# Fitting a minibinder to a Phytophthora PX domain

A tryptophan on one of the target's helices was the landmark of this binding site, offering a broad aromatic ring for a partner to lean on. The target was a PX domain-containing protein from Phytophthora infestans, and the partner was a 73-residue minibinder. Every complex described here was modeled, and every binding outcome is a prediction from those models, not a measurement.

Target sequence: MSTLQPLQHLTPVPLEPTLSSKAAAPISFLETIDRIEINHTIVRHDVVYYAVDVFLLHHTSRIPTHNTPTANASRPDYQVLHRFSQFADLRYQAWIYAQRKHEDGHICKYCSKYMHFILYSLSQPSMYVKLVTSVERRKKVLKKFCNAFVDMARSSKMEPHSREAMCDSCQAIPHLVESFLRG

Starting binder: DLLRFRLGRRVARLPDGRPVRARLLEFDGRRAVVVTVSDSLYTYHLPRDATAEQAEQAVDRAVRLVAEPEASR

Predicted starting complex, target first:
């Protein structure tokens, strides 16, 4: 399942602190994602499932069909179905891993970003959102939540070599997000 | 970017025996109460000027709120 990085480097990497090497494959996958959309739900056995549409960056059509712009613009590369509680589980598991490295009072920037979002963002799969808001509102919240989690999981833009700053515990978070988005 | 757990973990139990755990934490200059029950995570914010006594009372209140809503459902 960790074969998304088939390129096995032959170059030696002595003394390089690559603590994010266990997270390299899932982060590489997450970097291929352009955006997540959640526009539809499906009801099965009285349970609402949200259709998580994944759009990859290399979703470029080779067909020069300028007169049919909506056919490719609205088609995701693939789709994963999740019920609301599965989004809440992802949030909970990310919290567990992000808050574990704090015995000395310091927390890495990677974990700090997740904790700040989980503690303070309004766009989360909370019990309030599930119980009080409409399905249309929940789709918007869950879309923002997924995109934020992807952005945080691959946050190399925040720090060049930021993967080197990940603690052992938070290296699990990219795997959680990849697994969620693969179904 | 310091995370501090200001109070020890408070534990209560739902009628079905599941534990309810609450912790007061301080992060990014702000305090919050985090309550967990099974795989559910609830977060509650404190006023900036809350005293230590008010913070302790907020932890107790958060535990009661989580323990009570399941009976009302």
């Amino acid at each position: 399942m960790s074969t998304l990085q088939p390129l096995q480097h032959l170059t030696p990497v002595p003394l390089e602190p690559t603590l994010s090497s266990k997270a390299a494959a899932p982060i590489s996958f997450l970097e291929t994602i352009d955006r997540i959309e959640i526009n539809h739900t499906i009801v099965r056995h009285d349970v609402v499932y949200y259709a998580v549409d994944v759009f990859l960056l290399h979703h470029t059509s080779r067909i020069p069909t300028h007169n049919t712009p909506t056919a490719n613009a609205s088609r995701p590369d693939y789709q994963v179905l999740h019920r609301f509680s599965q989004f809440a589980d992802l949030r909970y598991q990310a919290w567990i891993y992000a808050q574990r490295k704090h015995e000395d009072g310091h927390i890495c920037k990677y974990c700090s970003k997740y904790m700040h979002f989980i503690l303070y963002s309004l766009s989360q799969p909370s019990m309030y959102v599930k119980l009080v808001t409409s399905v249309e509102r929940r789709k918007k919240v869950l879309k923002k939540f997924c995109n934020a989690f992807v952005d945080m999981a691959r946050s190399s833009k925040m720090e060049p070599h930021s993967r080197e700053a990940m603690c052992d515990s938070c290296q699990a978070i990219p795997h959680l997000v990849e697994s969620f988005l693969r179904g | 970017d310091l995370l501090r757990f200001r109070l020890g973990r408070r534990v209560a139990r739902l009628p079905d025996g599941r534990p309810v755990r609450a912790r007061l934490l301080e992060f990014d200059g702000r305090r919050a109460v985090v309550v967990t029950v099974s795989d559910s995570l609830y977060t509650y914010h404190l006023p900036r000027d809350a005293t230590a006594e008010q913070a302790e009372q907020a932890v107790d209140r958060a535990v009661r709120l989580v323990a009570e809503p399941e009976a009302s459902r």

That tryptophan, Trp95, met the binder's strand residues Leu25, Val34 and Leu41. The binder's Phe27 lay against another target helix, at Ser112, Met115, His116 and Leu119, while its N-terminus followed the target loop from His102 to Ile107. Each mutant was built from, and compared with, the best design so far, called the template.

## S40Y and H45V

The predicted affinity conferred by S40Y and H45V exceeded that of the starting binder. Both sat on the binder's fifth strand. Ser40 had only grazed the target's Tyr92, whereas the larger tyrosine reached Ala88 and Met127. Val45 still touched the target's Tyr120 but lacked histidine's hydrogen bond to the Leu119 backbone. The added packing may have outweighed that loss, and the pair became the template.

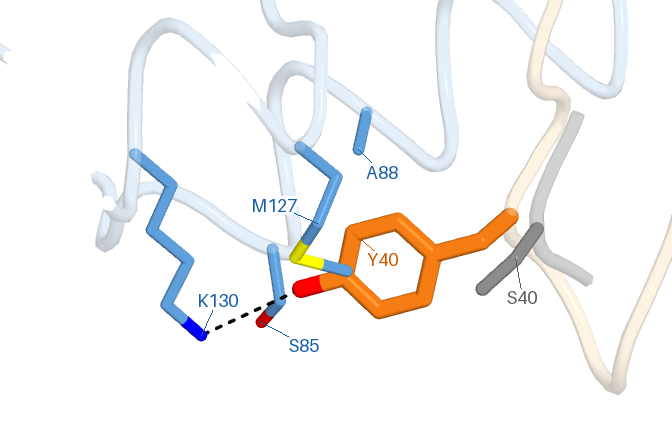
S40Y, with the old side chain in gray, the new one in orange, and target residues Ser85, Ala88, Met127 and Lys130 in blue. These views use one predicted model apiece and draw its polar contacts as dashes; the discussion ignores those that don't recur across predictions.

## L2F and R4Q

The way I read the prediction, L2F with R4Q was a loss for binding. In the binder's N-terminal loop, Phe2 met the same target residues as leucine had, Gly105 and His106, while position 4 on the first strand made no lasting contact either way. Between them, Leu3 lost its backbone hydrogen bond to the target's Gly105, hinting that the segment had shifted. Neither mutation was kept.

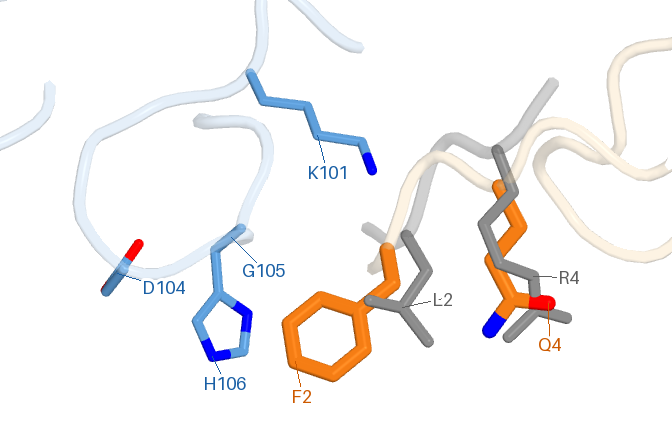
L2F and R4Q beside target residues Lys101, Asp104, Gly105 and His106.

## S38D and R73L

When S38D and R73L were applied, contact with the target was expected to weaken. Binder loop residue 38 skimmed the target's Tyr92 before and after, and the new C-terminal leucine only brushed Leu131. The binder's Tyr40 came away from the target's Met127, a possible cost, although Asp39 and Thr43 of the binder gained contacts. The template stayed as it was.

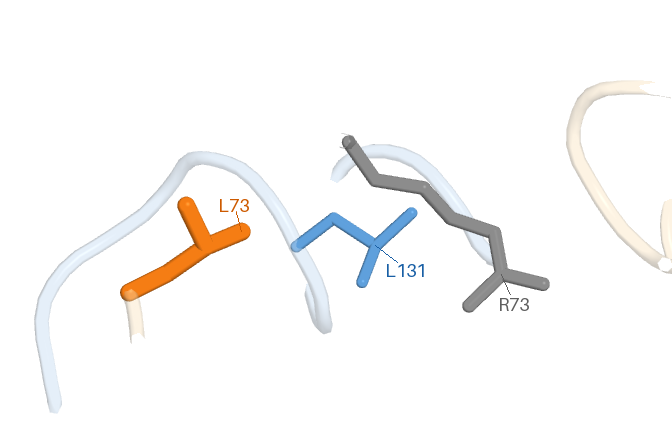
R73L near the target's Leu131, with the old binder overlaid on the new pose.

## S38D and D39A

For the S38D and D39A mutant, predicted binding persisted about unchanged. The binder's loop residue Asp39 had sat close to the target's Asp89, pairing like charges. Alanine removed that repulsion and rested against Asp89 and Tyr92. The new aspartate at binder position 38 may have offset the benefit by keeping a negative charge in the loop. The pair was not adopted.

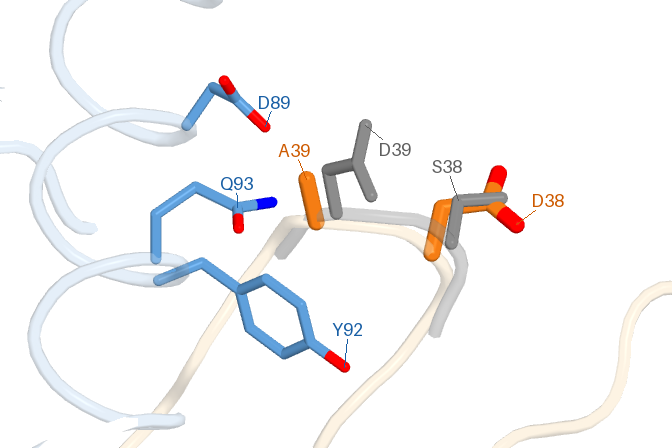
D39A and S38D with target residues Asp89, Tyr92 and Gln93.

## F5Y and L41A

The binder bearing F5Y and L41A was predicted to engage the target far less tightly than the template. No reliable bound arrangement emerged, so only the old contacts offered clues. Phe5 on the first strand and Leu41 on the fifth had both leaned on the target's Trp95, and Leu41 had also held Arg91. Shortening the leucine and adding a polar hydroxyl to the phenylalanine plausibly spoiled this hydrophobic cover. Both mutations were dropped.

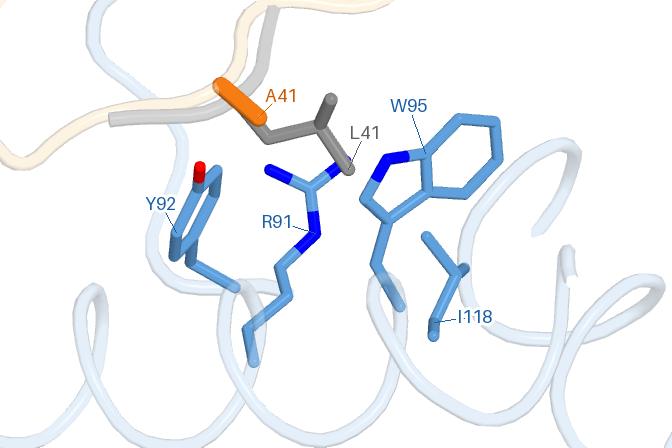
L41A placed on the earlier design's pose, with target residues Arg91, Tyr92, Trp95 and Ile118.

## D28M

The computed affinity conferred by D28M roughly equaled that of the template. The binder's loop residue Asp28 had touched the target's His116 and formed a hydrogen bond with it. Methionine kept only the packing, suggesting that the bond was worth little or that nonpolar contact made up for it. Aspartate stayed.

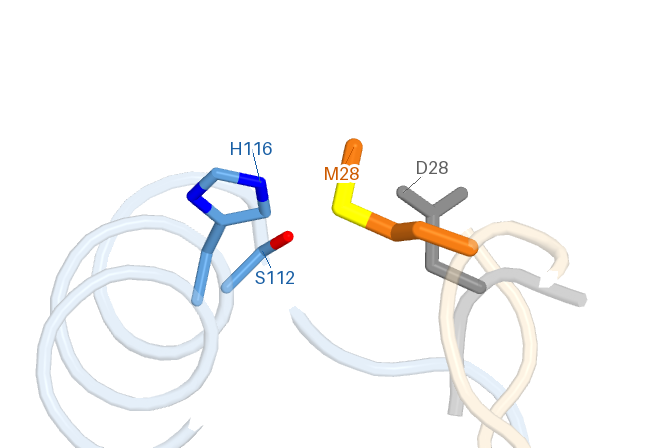
D28M beside target residues Ser112 and His116.

## D39A and P69I

As I see it, D39A with P69I was a large predicted gain for binding. Ala39 again replaced a like-charge encounter with packing against the target's Asp89, this time with no new aspartate next door. Ile69, in the binder's helix, lightly touched the target's Met127 and Leu131, where proline had made no lasting contact. The binder's Arg73 also settled against Met127, despite nearing the target's positive Lys130.

Charge relief and a helix freed of proline could both have contributed. The two mutations entered the template together.

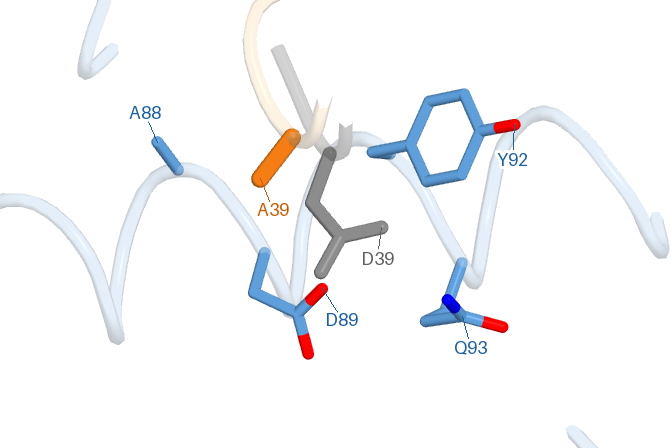
D39A with target residues Ala88, Asp89, Tyr92 and Gln93.

## Y40R

When Y40R was applied, the modeled hold on the target weakened. In this template, the binder's Tyr40 nestled among the target's Phe84, Ser85, Ala88 and Met127 and formed a hydrogen bond with Lys130. Arginine merely grazed Tyr92 and Met127. A flexible, positive side chain seemed a poor match for a largely nonpolar patch bordered by lysine, and tyrosine remained.

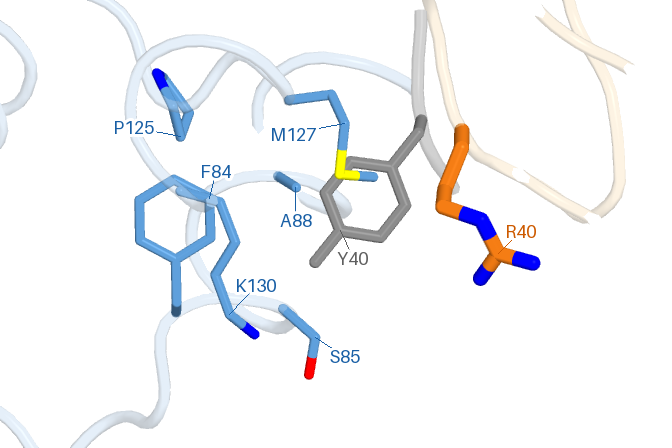
Y40R with target residues Phe84, Ser85, Ala88, Pro125, Met127 and Lys130.

## F27V and T43I

For the F27V and T43I mutant, predicted binding deteriorated sharply. On the binder's third strand, Val27 kept the target's Leu119 and Tyr120 but no longer reached Ser112, Met115 or His116. The binder's Asp1 also lost its hydrogen bonds to the target's Ile107 and Ser112. Ile43, on the fifth strand, added contact with the target's Ile118, apparently too little to replace the ring. The template was unchanged.

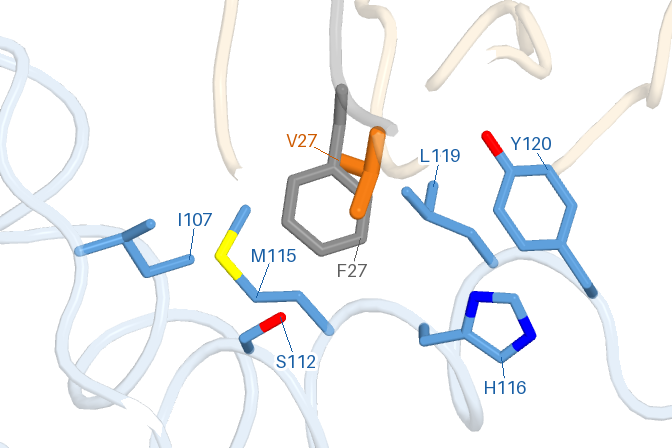
F27V with target residues Ile107, Ser112, Met115, His116, Leu119 and Tyr120.

## V45H

The binder bearing V45H was predicted to engage the target more tightly than the template. Restoring the original histidine recovered its hydrogen bond to the target's Leu119 backbone, which a valine side chain cannot make, and preserved contact with Tyr120. His45 was carried forward. In hindsight, the first mutant probably owed its gain to S40Y.

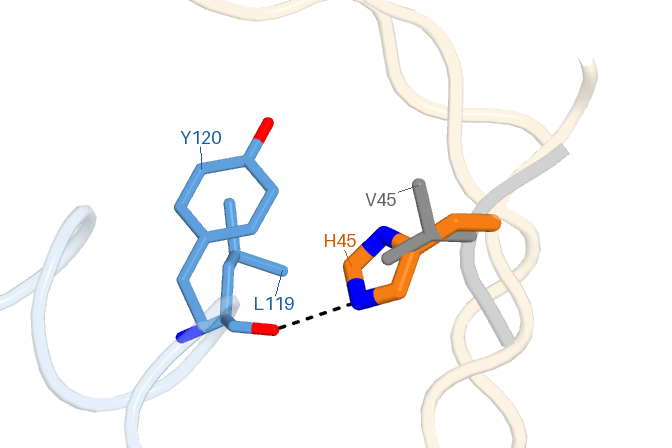
V45H beside target residues Leu119 and Tyr120.

## F27D

The predicted affinity conferred by F27D trailed far behind that of the template, and the binder could not be placed with confidence. Phe27 had covered the target's Ser112, Met115, His116 and Leu119. Aspartate presumably gave up that packing while bringing a charge to a surface where shedding water would be costly. This lone mutation showed that position 27 mattered in itself, and phenylalanine stayed.

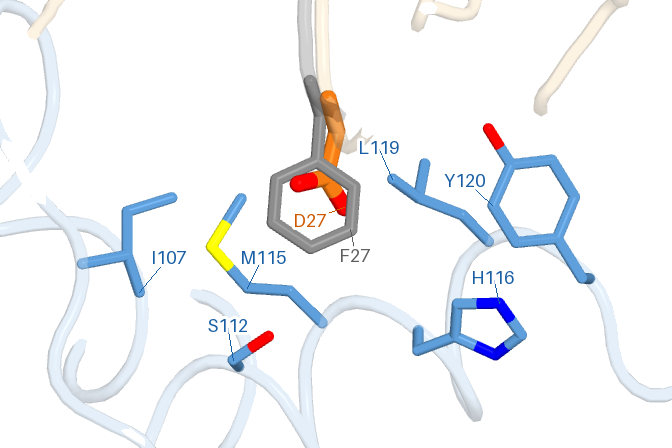
F27D placed on the earlier design's pose, with target residues including Ser112, Met115, His116 and Leu119.

## A39L and R73D

On my reading of the models, A39L with R73D was a heavy loss for binding. Leu39 touched the target's Asp89 just as alanine had, gaining no partners for its bulk. At the binder's tail, Asp73 lost arginine's contact with the target's Met127. Those changes alone did not clearly explain so large a drop. Neither was retained.

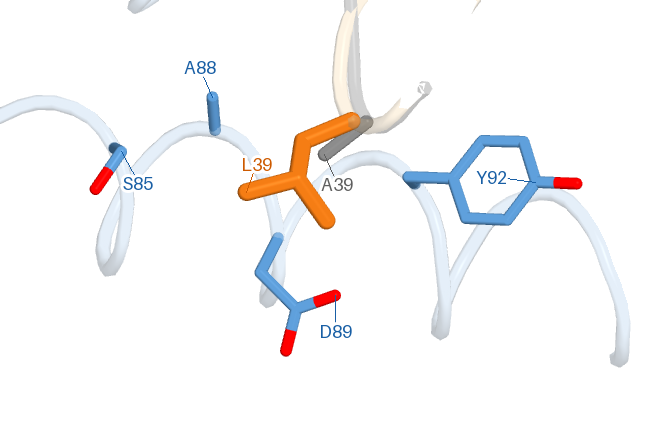
A39L with target residues Ser85, Ala88, Asp89 and Tyr92.

## L3M, D28K, S38D and R73L

When L3M, D28K, S38D and R73L were applied, contact with the target was expected to strengthen. Leu3, on the binder's first strand, had no stable contact in this template. The longer, more flexible methionine reached the target's Gln99, His102, Ile107 and Met115, and the backbone hydrogen bond to Gly105 returned. At the tail, Leu73 covered the target's Leu131 as well as Met127, a natural nonpolar match. The binder's Lys28 and Asp38 made only glancing contacts.

S38D and R73L had lost as a pair earlier, so the new companions or the changed template likely made the difference. All four joined the template.

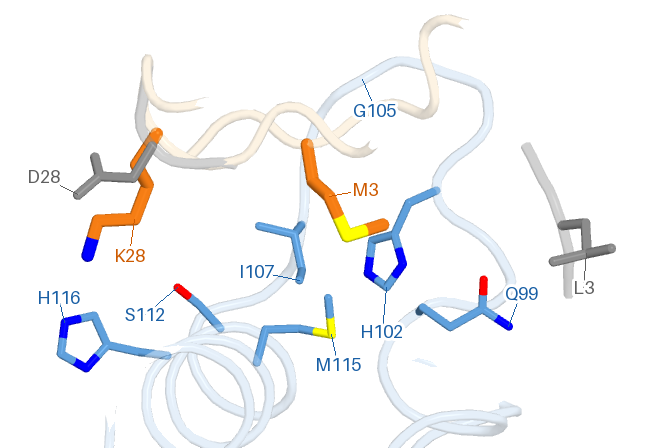
L3M and D28K, with the old binder overlaid on the new pose, beside target residues Gln99, His102, Gly105, Ile107, Ser112, Met115 and His116.

## L25R, F27L, A32R and Y40V

For the L25R, F27L, A32R and Y40V mutant, computed binding deteriorated severely, leaving no trustworthy complex. Leu25, on the binder's third strand, had bridged the target's Trp95 and Leu119, an unpromising place for a charge. The binder also lost its rings at 27 and 40, while Ala32 on the fourth strand had no regular target contact to lose. The blame could not be divided, and all four were discarded.

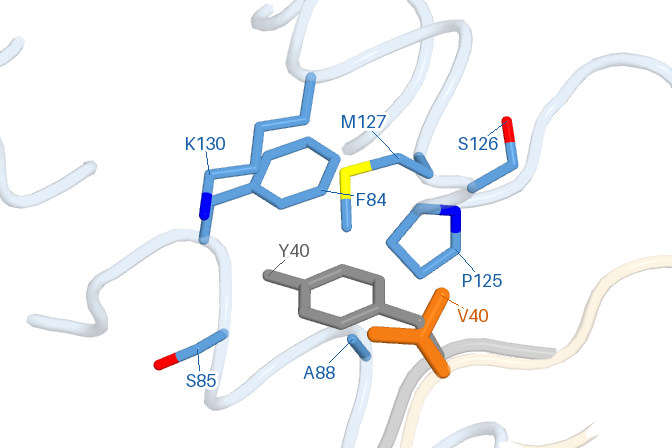
Y40V placed on the earlier design's pose, with target residues including Phe84, Ala88, Met127 and Lys130.

## D1A and F27H

The binder bearing D1A and F27H was predicted to grip the target much less tightly than the template. His27 formed a hydrogen bond with the target's His116 but kept only Leu119 of phenylalanine's packing partners. Ala1 lost aspartate's hydrogen bonds to the target's Ile107 and Ser112. A smaller, polar ring and a loosened N-terminus may both have hurt, and the template stood.

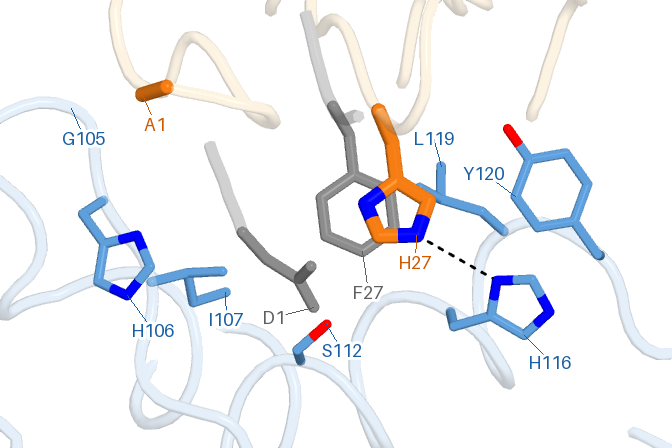
F27H and D1A with target residues including Ile107, Ser112, His116 and Leu119.

## D38Q, Y42W, T43E and I69A

The modeled affinity conferred by D38Q, Y42W, T43E and I69A fell far short of the template's, with no dependable complex to inspect. Of these binder positions, only Tyr42 on the fifth strand had made firm contact, with the target's Met127. Tryptophan may have been too bulky there, or Glu43 may have put a charge too near the target's nonpolar Ile118 and Leu119. None was kept.

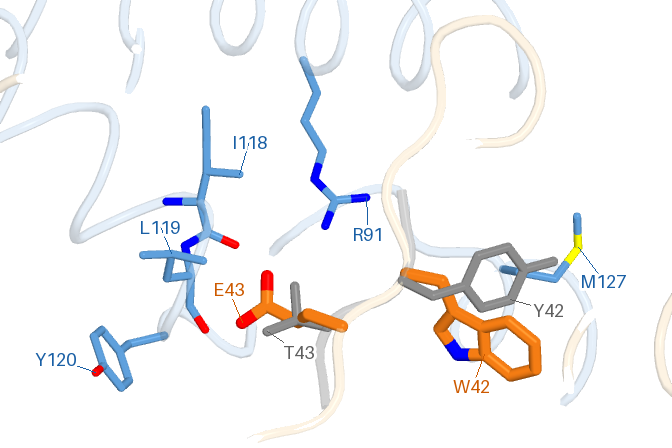
T43E and Y42W placed on the earlier design's pose, with target residues Arg91, Ile118, Leu119, Tyr120 and Met127.

## D1G, L2N, L25A and F27L

The way I see it, the combination of D1G, L2N, L25A and F27L was a large predicted loss for binding. Gly1 and Asn2 let go of the target's His106, Ile107 and Ser112, and the binder's Met3 lost its hydrogen bond to Gly105. Ala25 still touched the target's Trp95 and Leu119, but Leu27 reached only Met115 and His116. Once more, replacing the ring coincided with a loosened N-terminus, though their effects could not be separated. The mutant was set aside.

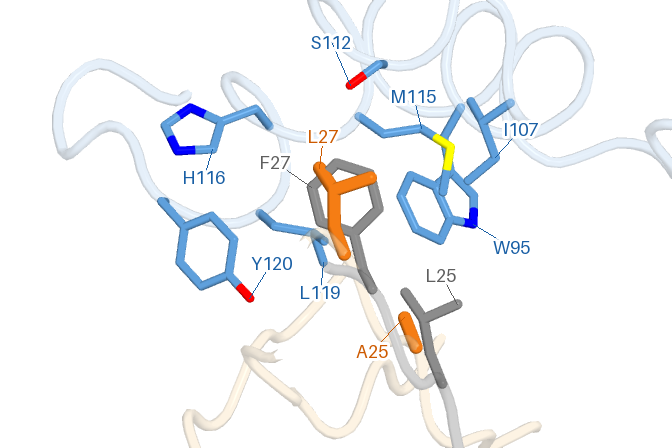
F27L and L25A with target residues including Trp95, Ile107, Met115, His116 and Leu119.

## The resulting design

The best design overall was the template produced by L3M, D28K, S38D and R73L, which also carried D39A, S40Y and P69I. It was predicted to bind far better than the starting binder, and its interface was modeled with confidence.

Final sequence: DLMRFRLGRRVARLPDGRPVRARLLEFKGRRAVVVTVDAYLYTYHLPRDATAEQAEQAVDRAVRLVAEIEASL

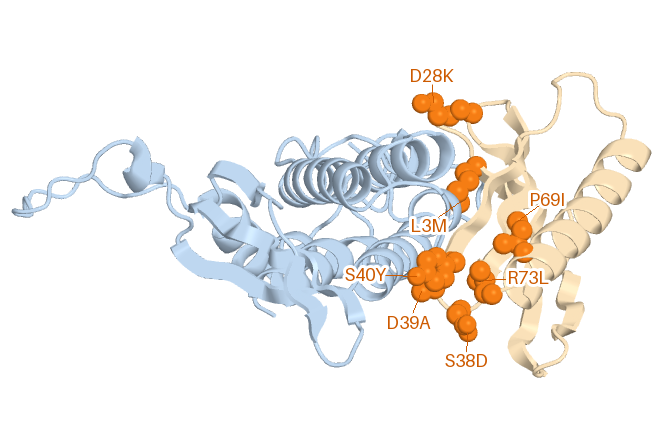
The whole final complex, with the target in pale blue, the binder in pale orange, and side chains that differ from the start as orange spheres.

## What this target wants

Most clearly, the predictions favored phenylalanine at binder position 27, spread across the target's Ile107, Ser112, Met115, His116 and Leu119. Single mutations also supported tyrosine at 40, against the target's Phe84, Ala88 and Met127, and histidine at 45, hydrogen bonded to the Leu119 backbone.

Grouped mutations gave less direct support to the rest. They favored hydrophobic side chains such as the binder's Leu25 and Leu41 around the target's Trp95, an N-terminus held by Asp1 and Met3, and a small, neutral residue at 39 facing the target's Asp89. The best design also turned nonpolar Ile69 and Leu73 toward the target's Met127 and Leu131.

The models argued against replacing the binder's rings at 27 and 40 with smaller or charged side chains, thinning the cover over the target's Trp95, or pointing charges into the target's nonpolar patches.